# Editing a minibinder against molybdopterin-guanine dinucleotide biosynthesis protein A

Target sequence, from Alphaproteobacteria: MRAEVSRELTIRLGVLAEKRRPVSRWVKEIWLPVGVMPPSDGFAIGHEIMRDEKRTRYFMGVHDLTVHATETEAYVHNFNASTPALFVALRRTTNPDHPLPWFVHVVTASPYLAQDLDDSGEDIVERVAMPPEIESALKEFCNRHHTEEVFKKRRRDKVDVEEHKFGKEPIFERPGSSGEGPSSG

Starting minibinder, 92 residues: MSIEEMLEELKELLKELSEENYEEVLELAREIARELRREGKIKEANIFLGYFKGAYTISAKQMWNEGKLSDEELEKMKEELIKAVEKIKKEQ

In silico complex, binder last:
């Protein structure tokens, strides 16, 4: 019997953002996402993680990163164009009881969605580091669901595939290399 | 007029463009675009902000954060952005 792999993967992440002190009198405040962390139920939204003279870092809550089989081209682009990243969009809240003036609108691994959100002009969209375990899970997801055309166009690599790891096909232009996924099983 | 003053301050920030101030540079450019929109200059606002987004593409931001942006590339980026500021000043 062979198991079907889910066409969707959801990962819960804690999100971190910072308020930074501006130099310009025309800029009231600077907010940006700065990272993700494992989900935590020990912090409330707005909990101050760190503060120094230039910035205050806040916990922004736990949010879903949802990975879809129909978007694997975007994820492959993420890995091939640069060091892998997640994208977080902040949106200004209208709720006066919200503890911070911004909330997390989206967490995504798609640079296409990130660019669309950034083009709207009202959201703050920034790259944050992709944790290694998410990078591995996303690469495995892409290997299972991405179309064969990537094989055909990338097989000129050497590799005799080296190394007998079973026909490893390079999906990614930078060999981030982890590579051999744990494939099946 | 506040837009003219913001543009001059943006030029000053751009002269010192670095890993430490690039978010503020982009936020000031967004504020300028908002002010242009408030004056009914929607097309000018979109063109201006689009030029900054071209220089601040997601890939370029990552190269900068990782220290992979050479001094020559940084100076070229500064020159392009200052040129965009001067262009919008002339259109005002």
């Amino acid at each position: 019997m062979r198991a079907e792999v889910s066409r969707e993967l959801t990962i819960r992440l804690g999100v971190l953002a910072e308020k930074r002190r501006p130099v310009s009198r025309w800029v009231k405040e600077i907010w940006l996402p700065v990272g993700v962390m494992p989900p935590s139920d020990g912090f409330a939204i707005g909990h101050e993680i760190m503060r120094d003279e230039k910035r205050t870092r806040y916990f922004m809550g736990v949010h879903d990163l949802t990975v879809h089989a129909t978007e694997t081209e975007a994820y492959v682009h993420n890995f091939n164009a640069s060091t892998p990243a997640l994208f977080v969009a902040l949106r200004r809240t209208t709720n006066p009881d919200h503890p911070l003036p911004w909330f997390v609108h989206v967490v995504t691994a798609s640079p296409y969605l990130a660019q669309d959100l950034d083009d709207s002009g009202e959201d703050i969209v920034e790259r944050v580091a992709m944790p290694p375990e998410i990078e591995s899970a996303l690469k495995e997801f892409c290997n299972r669901h991405h179309t064969e055309e990537v094989f055909k166009k990338r097989r000129r690599d050497k590799v005799d595939v080296e190394e007998h790891k079973f026909g490893k096909e390079p999906i990614f232009e930078r060999p981030g290399s982890s590579g051999e996924g744990p494939s099946s099983g | 007029m506040s837009i003219e003053e913001m543009l001059e301050e943006l030029k000053e920030l751009l002269k010192e463009l670095s890993e430490e101030n690039y978010e503020e540079v982009l936020e000031l450019a967004r504020e300028i675009a908002r002010e242009l929109r408030r004056e009914g200059k929607i097309k000018e606002a979109n063109i201006f902000l689009g030029y900054f987004k071209g220089a601040y593409t997601i890939s370029a931001k990552q190269m900068w954060n990782e220290g992979k942006l050479s001094d020559e590339e940084l100076e070229k980026m500064k020159e392009e952005l200052i040129k965009a500021v001067e262009k919008i000043k002339k259109e005002q």

The site has two main patches. Binder helices 1 and 2 cover a target loop running from Pro22 to Val27, where Trp26 offers a broad aromatic surface. Helices 2 to 4 meet a more polar region containing target Thr83, Asp118, Asp119, Glu126 and Arg127, beside the hydrophobic Phe87.

All structures and binding outcomes here are computed, not measured. Each mutant is built on the running best, initially the starting design, and compared with it.

## 1. Glu23Lys, Leu28Lys and Arg34Met

Together, Glu23Lys, Leu28Lys and Arg34Met are expected to weaken the complex, and are dropped. Binder Glu23 originally rests against target Leu32, Leu28 against Trp26 and Val27, and Arg34 just reaches Gly121. The mutant cannot be placed reliably. Putting a charge into Leu28's hydrophobic contact is a plausible cause, though no edit is isolated.

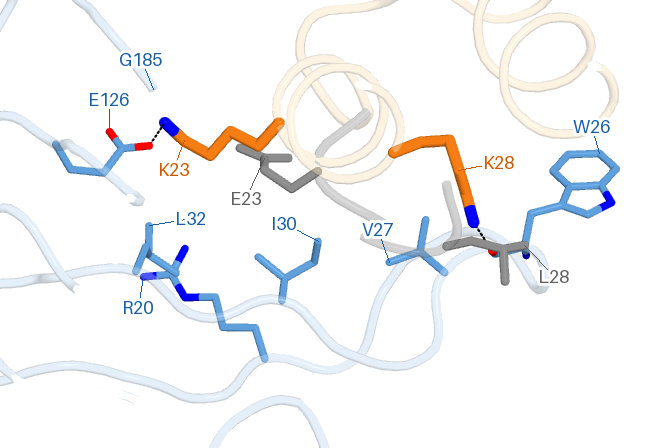
Glu23Lys and Leu28Lys, with old side chains in gray, new ones in orange, and target residues including Trp26, Val27 and Leu32 in blue. In every panel, a dashed line is a polar contact in that particular model; the discussion ignores those that don't recur across predictions.

## 2. Lys61Met and Gln62Val

With Lys61Met and Gln62Val, predicted affinity decreases, so the running best stands. Binder Lys61 forms a salt bridge with target Glu126, while Gln62 hydrogen-bonds to target Thr83 and Arg127. Nonpolar side chains can do neither, which may explain why no dependable binding arrangement emerges.

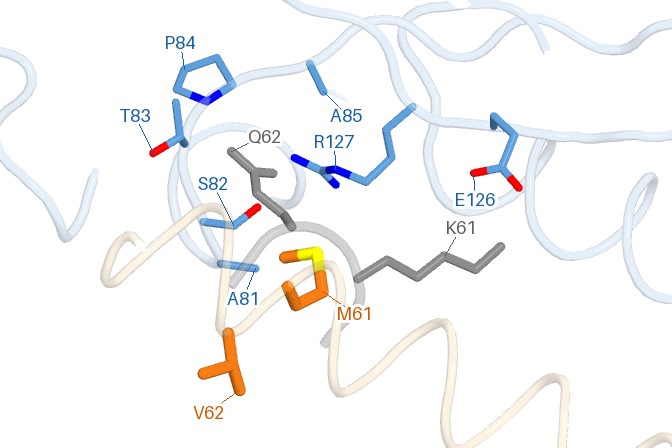
Lys61Met and Gln62Val, overlaid on the earlier pose near target Thr83, Glu126 and Arg127.

## 3. Lys61Ala

The computed binding call for Lys61Ala is a loss, and lysine stays. Alanine has neither the reach nor the charge to pair with target Glu126, and the binder's placement becomes uncertain. This single edit shows that Lys61 matters by itself, probably through its salt bridge.

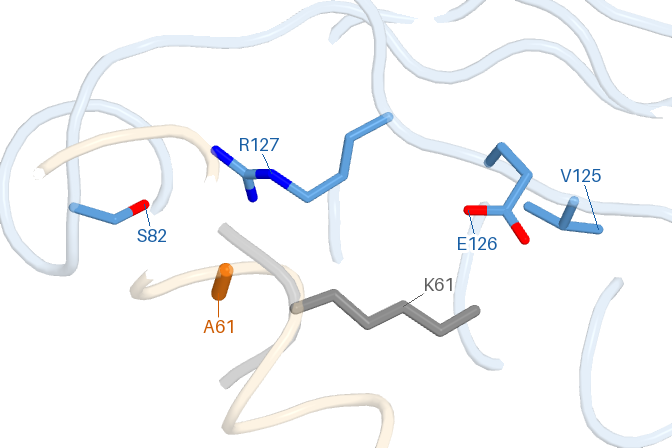
Lys61Ala, overlaid on the earlier pose near target Val125 and Glu126.

## 4. Glu31Val

The binder with Glu31Val is a stronger predicted hit than the running best, and replaces it. Position 31, in helix 2, only grazes target Trp26 before and after, so the contacts do not explain the gain. Valine may simply be a better neighbor for an aromatic ring than a carboxylate is.

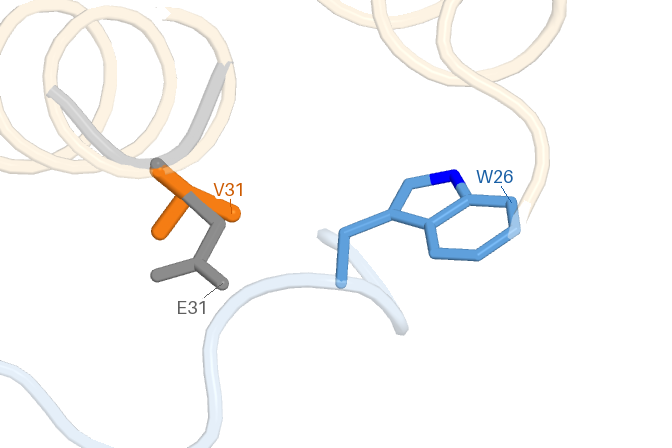
Glu31Val beside target Trp26, with the old binder overlaid on the new pose.

## 5. Met77Ile

Met77Ile is expected to weaken the complex greatly, and is discarded. Binder Met77, in helix 5, has no lasting target contact, yet the mutant lacks a trustworthy pose. The effect may be indirect, with branched isoleucine disturbing the binder's own packing.

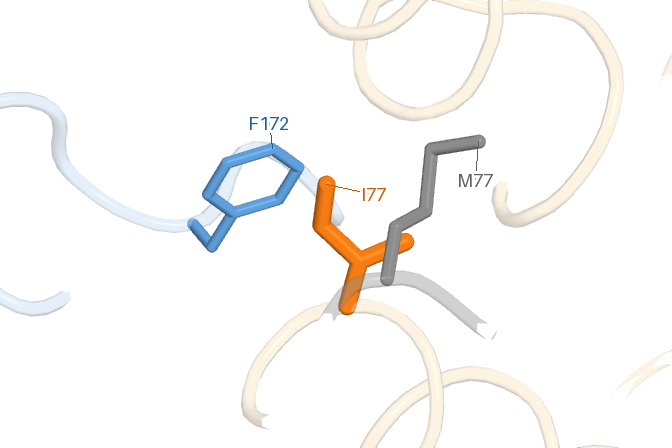
Met77Ile, shown with target Phe172.

## 6. Glu9Arg and Met63Ala

With Glu9Arg and Met63Ala, predicted affinity falls sharply, and neither is kept. Binder Glu9 lies against target Ser24 and Trp26, while Met63 makes no consistent contact. The mutant's position is unresolved. Arginine could be repelled by target Arg25, or alanine could leave a cavity in the binder.

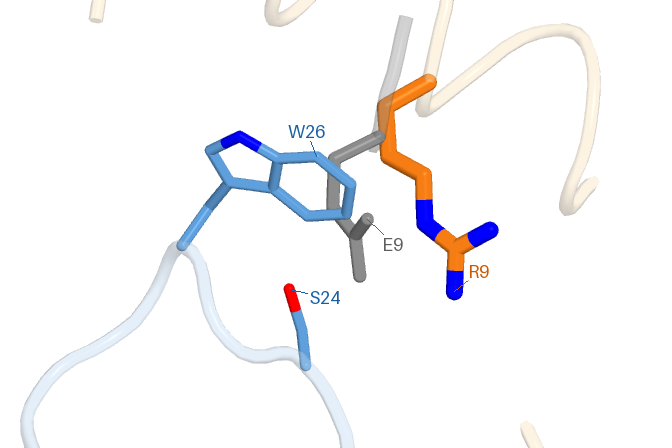
Glu9Arg beside target Ser24 and Trp26.

## 7. Gly50Ala and Ser59Gly

The computed call for Gly50Ala with Ser59Gly is a large loss, leaving the running best in place. Neither original residue steadily touches the target, and the mutant has no convincing pose, so contacts offer no explanation. An added methyl might crowd helix 3, or glycine might loosen helix 4.

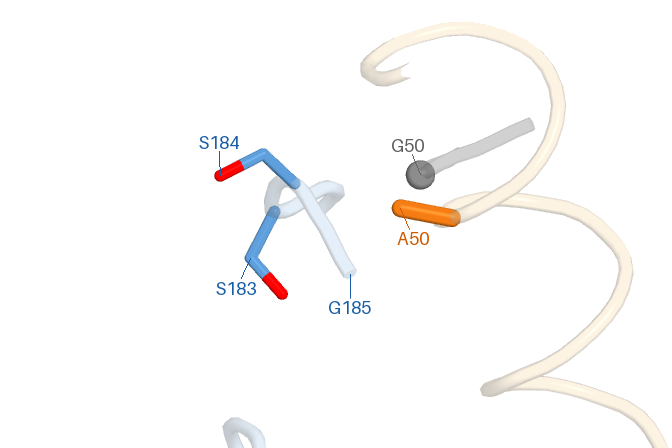
Gly50Ala, overlaid on the earlier pose with target Ser183, Ser184 and Gly185.

## 8. Glu66His and Leu69Met

The binder with Glu66His and Leu69Met is a much weaker predicted hit, and is set aside. Binder Glu66 hydrogen-bonds to target Ser82 and Thr83, whereas Leu69, in a loop, has no regular target partner. The mutant cannot be positioned with confidence. Losing the carboxylate, a good acceptor for hydroxyl groups, seems the likelier cause.

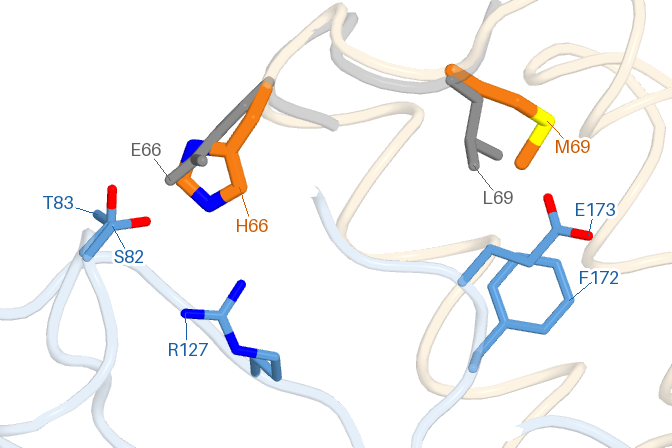
Glu66His and Leu69Met, overlaid on the earlier pose with target Ser82, Thr83 and Arg127.

## 9. Glu23Arg and Lys53Arg

Glu23Arg and Lys53Arg are expected to strengthen the complex greatly, and both carry forward. Binder Glu23 pairs with target Arg20 and touches Leu32. Arg23 instead lies along target Ile30 and Ile124, hydrogen-bonds to the Val125 backbone and forms a salt bridge with Glu126. Binder position 53 trades faint contact with target Asp118 and Asp119 for faint contact with Gly121.

The binder shifts, bringing its Glu66 against target Ser82 while its Glu5 and Glu9 lose some packing on the target loop. Arg23's long chain and guanidinium tip plausibly drive the gain, but the edits are not tested separately.

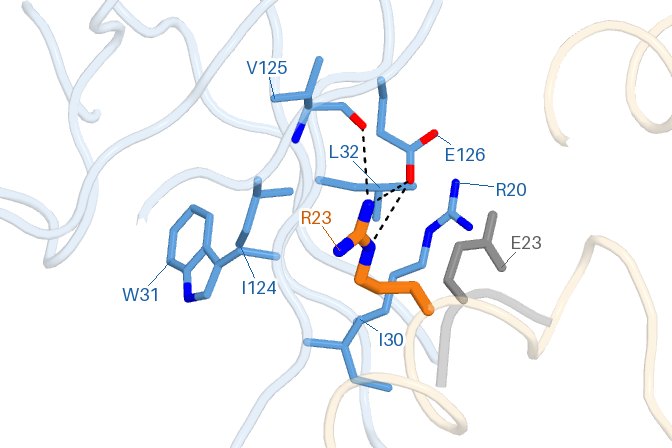
Glu23Arg among target Arg20, Ile30, Ile124, Val125 and Glu126.

## 10. Glu9Lys, Tyr51Phe and Glu66Asp

With Glu9Lys, Tyr51Phe and Glu66Asp, modelled affinity decreases, and all are dropped. Binder Glu9 now hydrogen-bonds to target Ser24 and Trp26 and pairs with Arg25, whereas lysine keeps only packing against Trp26. Binder Asp66 still engages target Ser82, Thr83 and Arg127, and position 51 stays off the interface.

The pose moves, gaining some contacts but breaking others, including binder Glu5's salt bridge to target Arg25. Charge reversal at position 9 is the leading suspect.

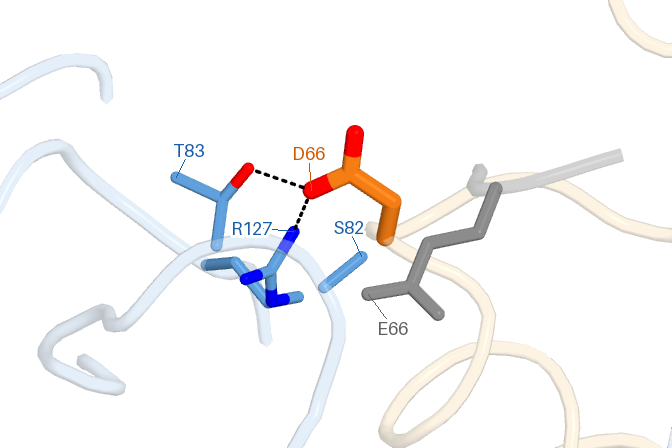
Glu66Asp near target Ser82, Thr83 and Arg127, with the old binder overlaid on the new pose.

## 11. Ser2Lys, Tyr51Gly and Tyr56Phe

The computed call for Ser2Lys, Tyr51Gly and Tyr56Phe is a gain, making this mutant the running best. Binder Lys2 lies against target Trp26, which the shorter serine scarcely reaches. Position 51 still has no stable contact, and position 56 still skims target Asp118. Elsewhere, binder Lys61 switches its salt bridge from target Asp118 to Glu126, and binder Met1 leaves Trp26. The new packing or pairing may help, but no single edit can be credited.

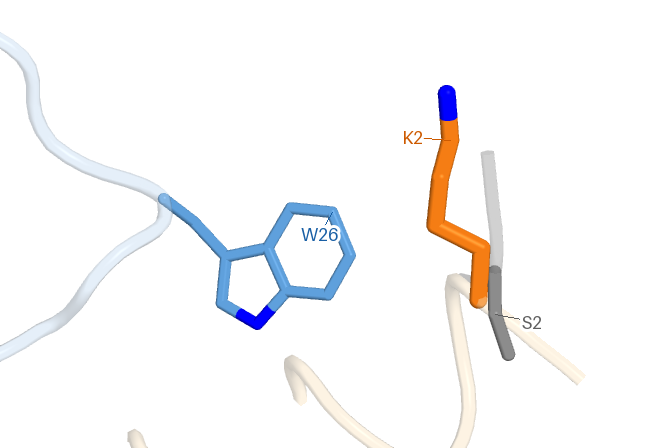
Ser2Lys beside target Trp26.

## 12. Ile3Leu and Arg38Lys

The binder with Ile3Leu and Arg38Lys is predicted to be a comparable hit, so the running best stays. Both edits conserve side-chain character at positions without persistent target contact. A new hydrogen bond from binder Arg30 to the target Gly121 backbone brings no evident benefit.

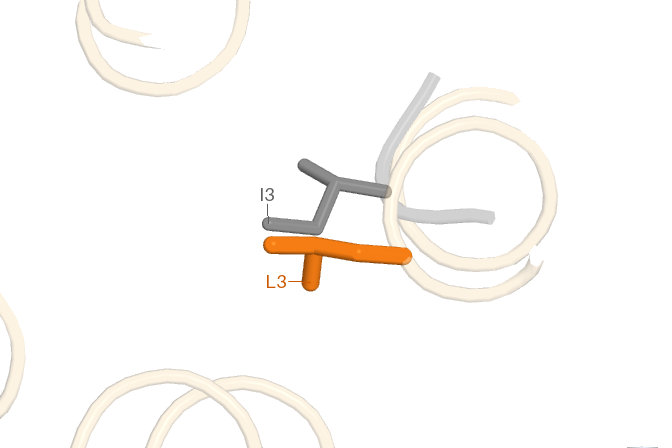
Ile3Leu, with no target residue close enough to draw.

## 13. Ser59Arg

Ser59Arg is expected to leave the complex about as strong, and is not adopted. Serine and arginine alike only brush target Gln115, so the added length and charge apparently find no useful partner.

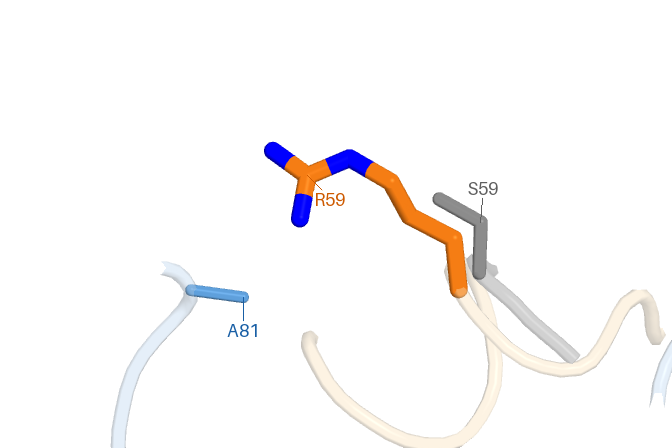
Ser59Arg, shown with target Ala81.

## 14. Lys2Arg, Ile58Val and Glu66Asp

With Lys2Arg, Ile58Val and Glu66Asp, predicted affinity is maintained, and the running best is unchanged. Binder Arg2 still covers target Trp26. The smaller Val58 loses target Val125 but keeps Phe87, Ala114 and Gln115. Binder Asp66 holds target Thr83 while giving up Ser82 and the Arg127 salt bridge. These conservative edits seem to preserve enough of each contact.

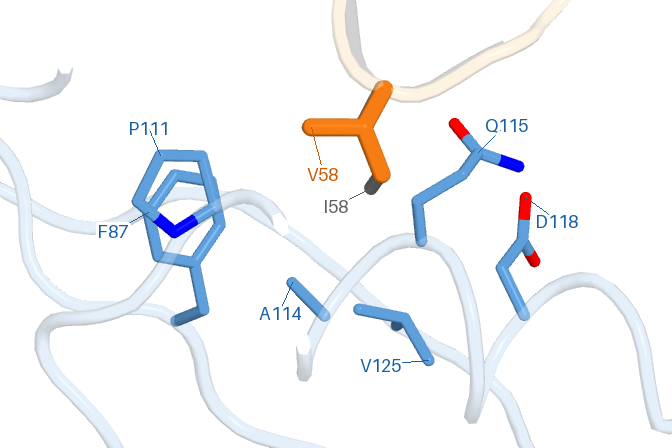
Ile58Val among target Phe87, Ala114, Gln115 and Val125.

## 15. Ile58Leu and Glu80Phe

The computed call for Ile58Leu with Glu80Phe is a loss, and neither carries forward. Binder Leu58 keeps target Phe87, Ala114 and Val125 and adds Asp118, but loses its packing and backbone hydrogen bond to Gln115. The binder shifts, separating its Arg23 from target Ile30 and its Glu66 from target Ser82 and Arg127. Position 80 stays out of steady contact, suggesting that leucine's different branching is responsible.

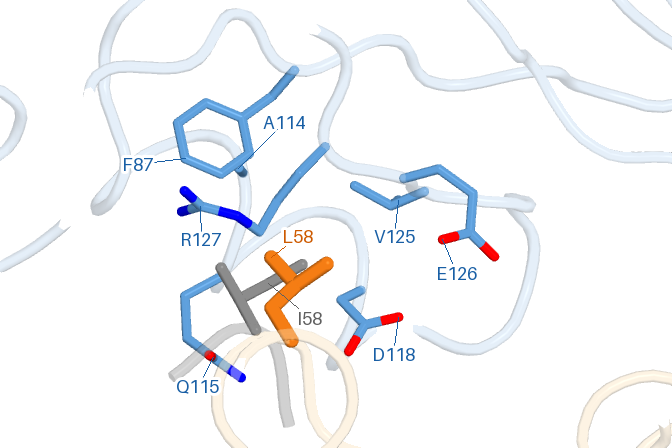
Ile58Leu among target Phe87, Ala114, Gln115, Asp118 and Val125.

## 16. Ser59Arg and Glu80Phe

The binder with Ser59Arg and Glu80Phe is a comparable predicted hit, and is not kept. Binder position 59 exchanges a glancing contact with target Gln115 for packing on the terminal Gly185, while Phe80 finds no stable partner. Tolerance of Glu80Phe here further implicates Ile58Leu in the previous loss.

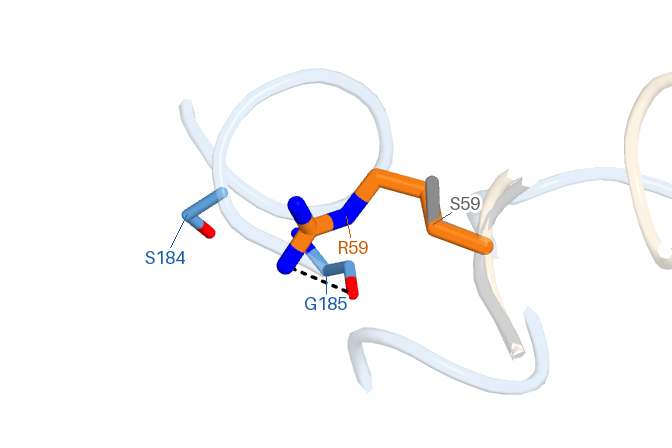
Ser59Arg near target Ser184 and Gly185.

## The overall best design

Mutant 11 is the overall best, with predicted binding far better than the start. It carries Ser2Lys, Glu23Arg, Glu31Val, Tyr51Gly, Lys53Arg and Tyr56Phe.

Final sequence: MKIEEMLEELKELLKELSEENYREVLELARVIARELRREGKIKEANIFLGGFRGAFTISAKQMWNEGKLSDEELEKMKEELIKAVEKIKKEQ

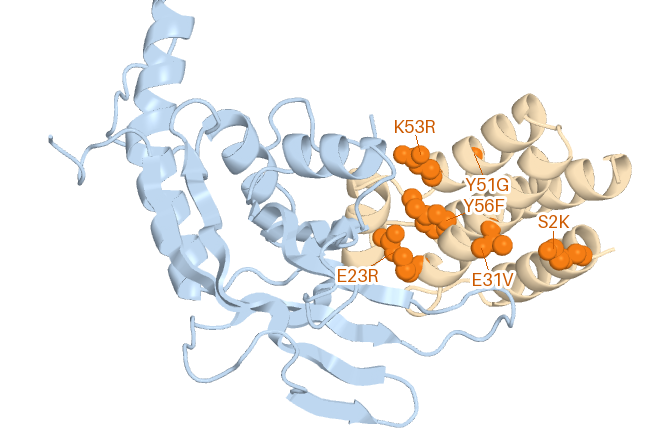
The final complex, with the target in pale blue, the binder in pale orange and changed side chains as orange spheres.

## What this target wants

Around target Trp26, the predictions favor nonpolar packing from binder Met6 and Leu28, a long side chain at position 2 and valine over glutamate at 31. Acidic binder residues 5 and 9 complement target Arg25, while binder Glu24 hydrogen-bonds to the loop's backbone.

At target Val125 and Glu126, they favor long, basic binder side chains: Lys61, and Arg23 as introduced alongside Arg53. Binder position 58 suits a beta-branched isoleucine or valine against target Phe87. Facing target Thr83 and Arg127, the favored designs keep Gln62 and an acid at 66.

The predictions argue against removing binder Lys61 and, less certainly because edits are combined, against positive charge at 9 or 28, leucine at 58 and histidine at 66. Positions away from the interface also call for care, as Met77Ile alone brings a large predicted loss.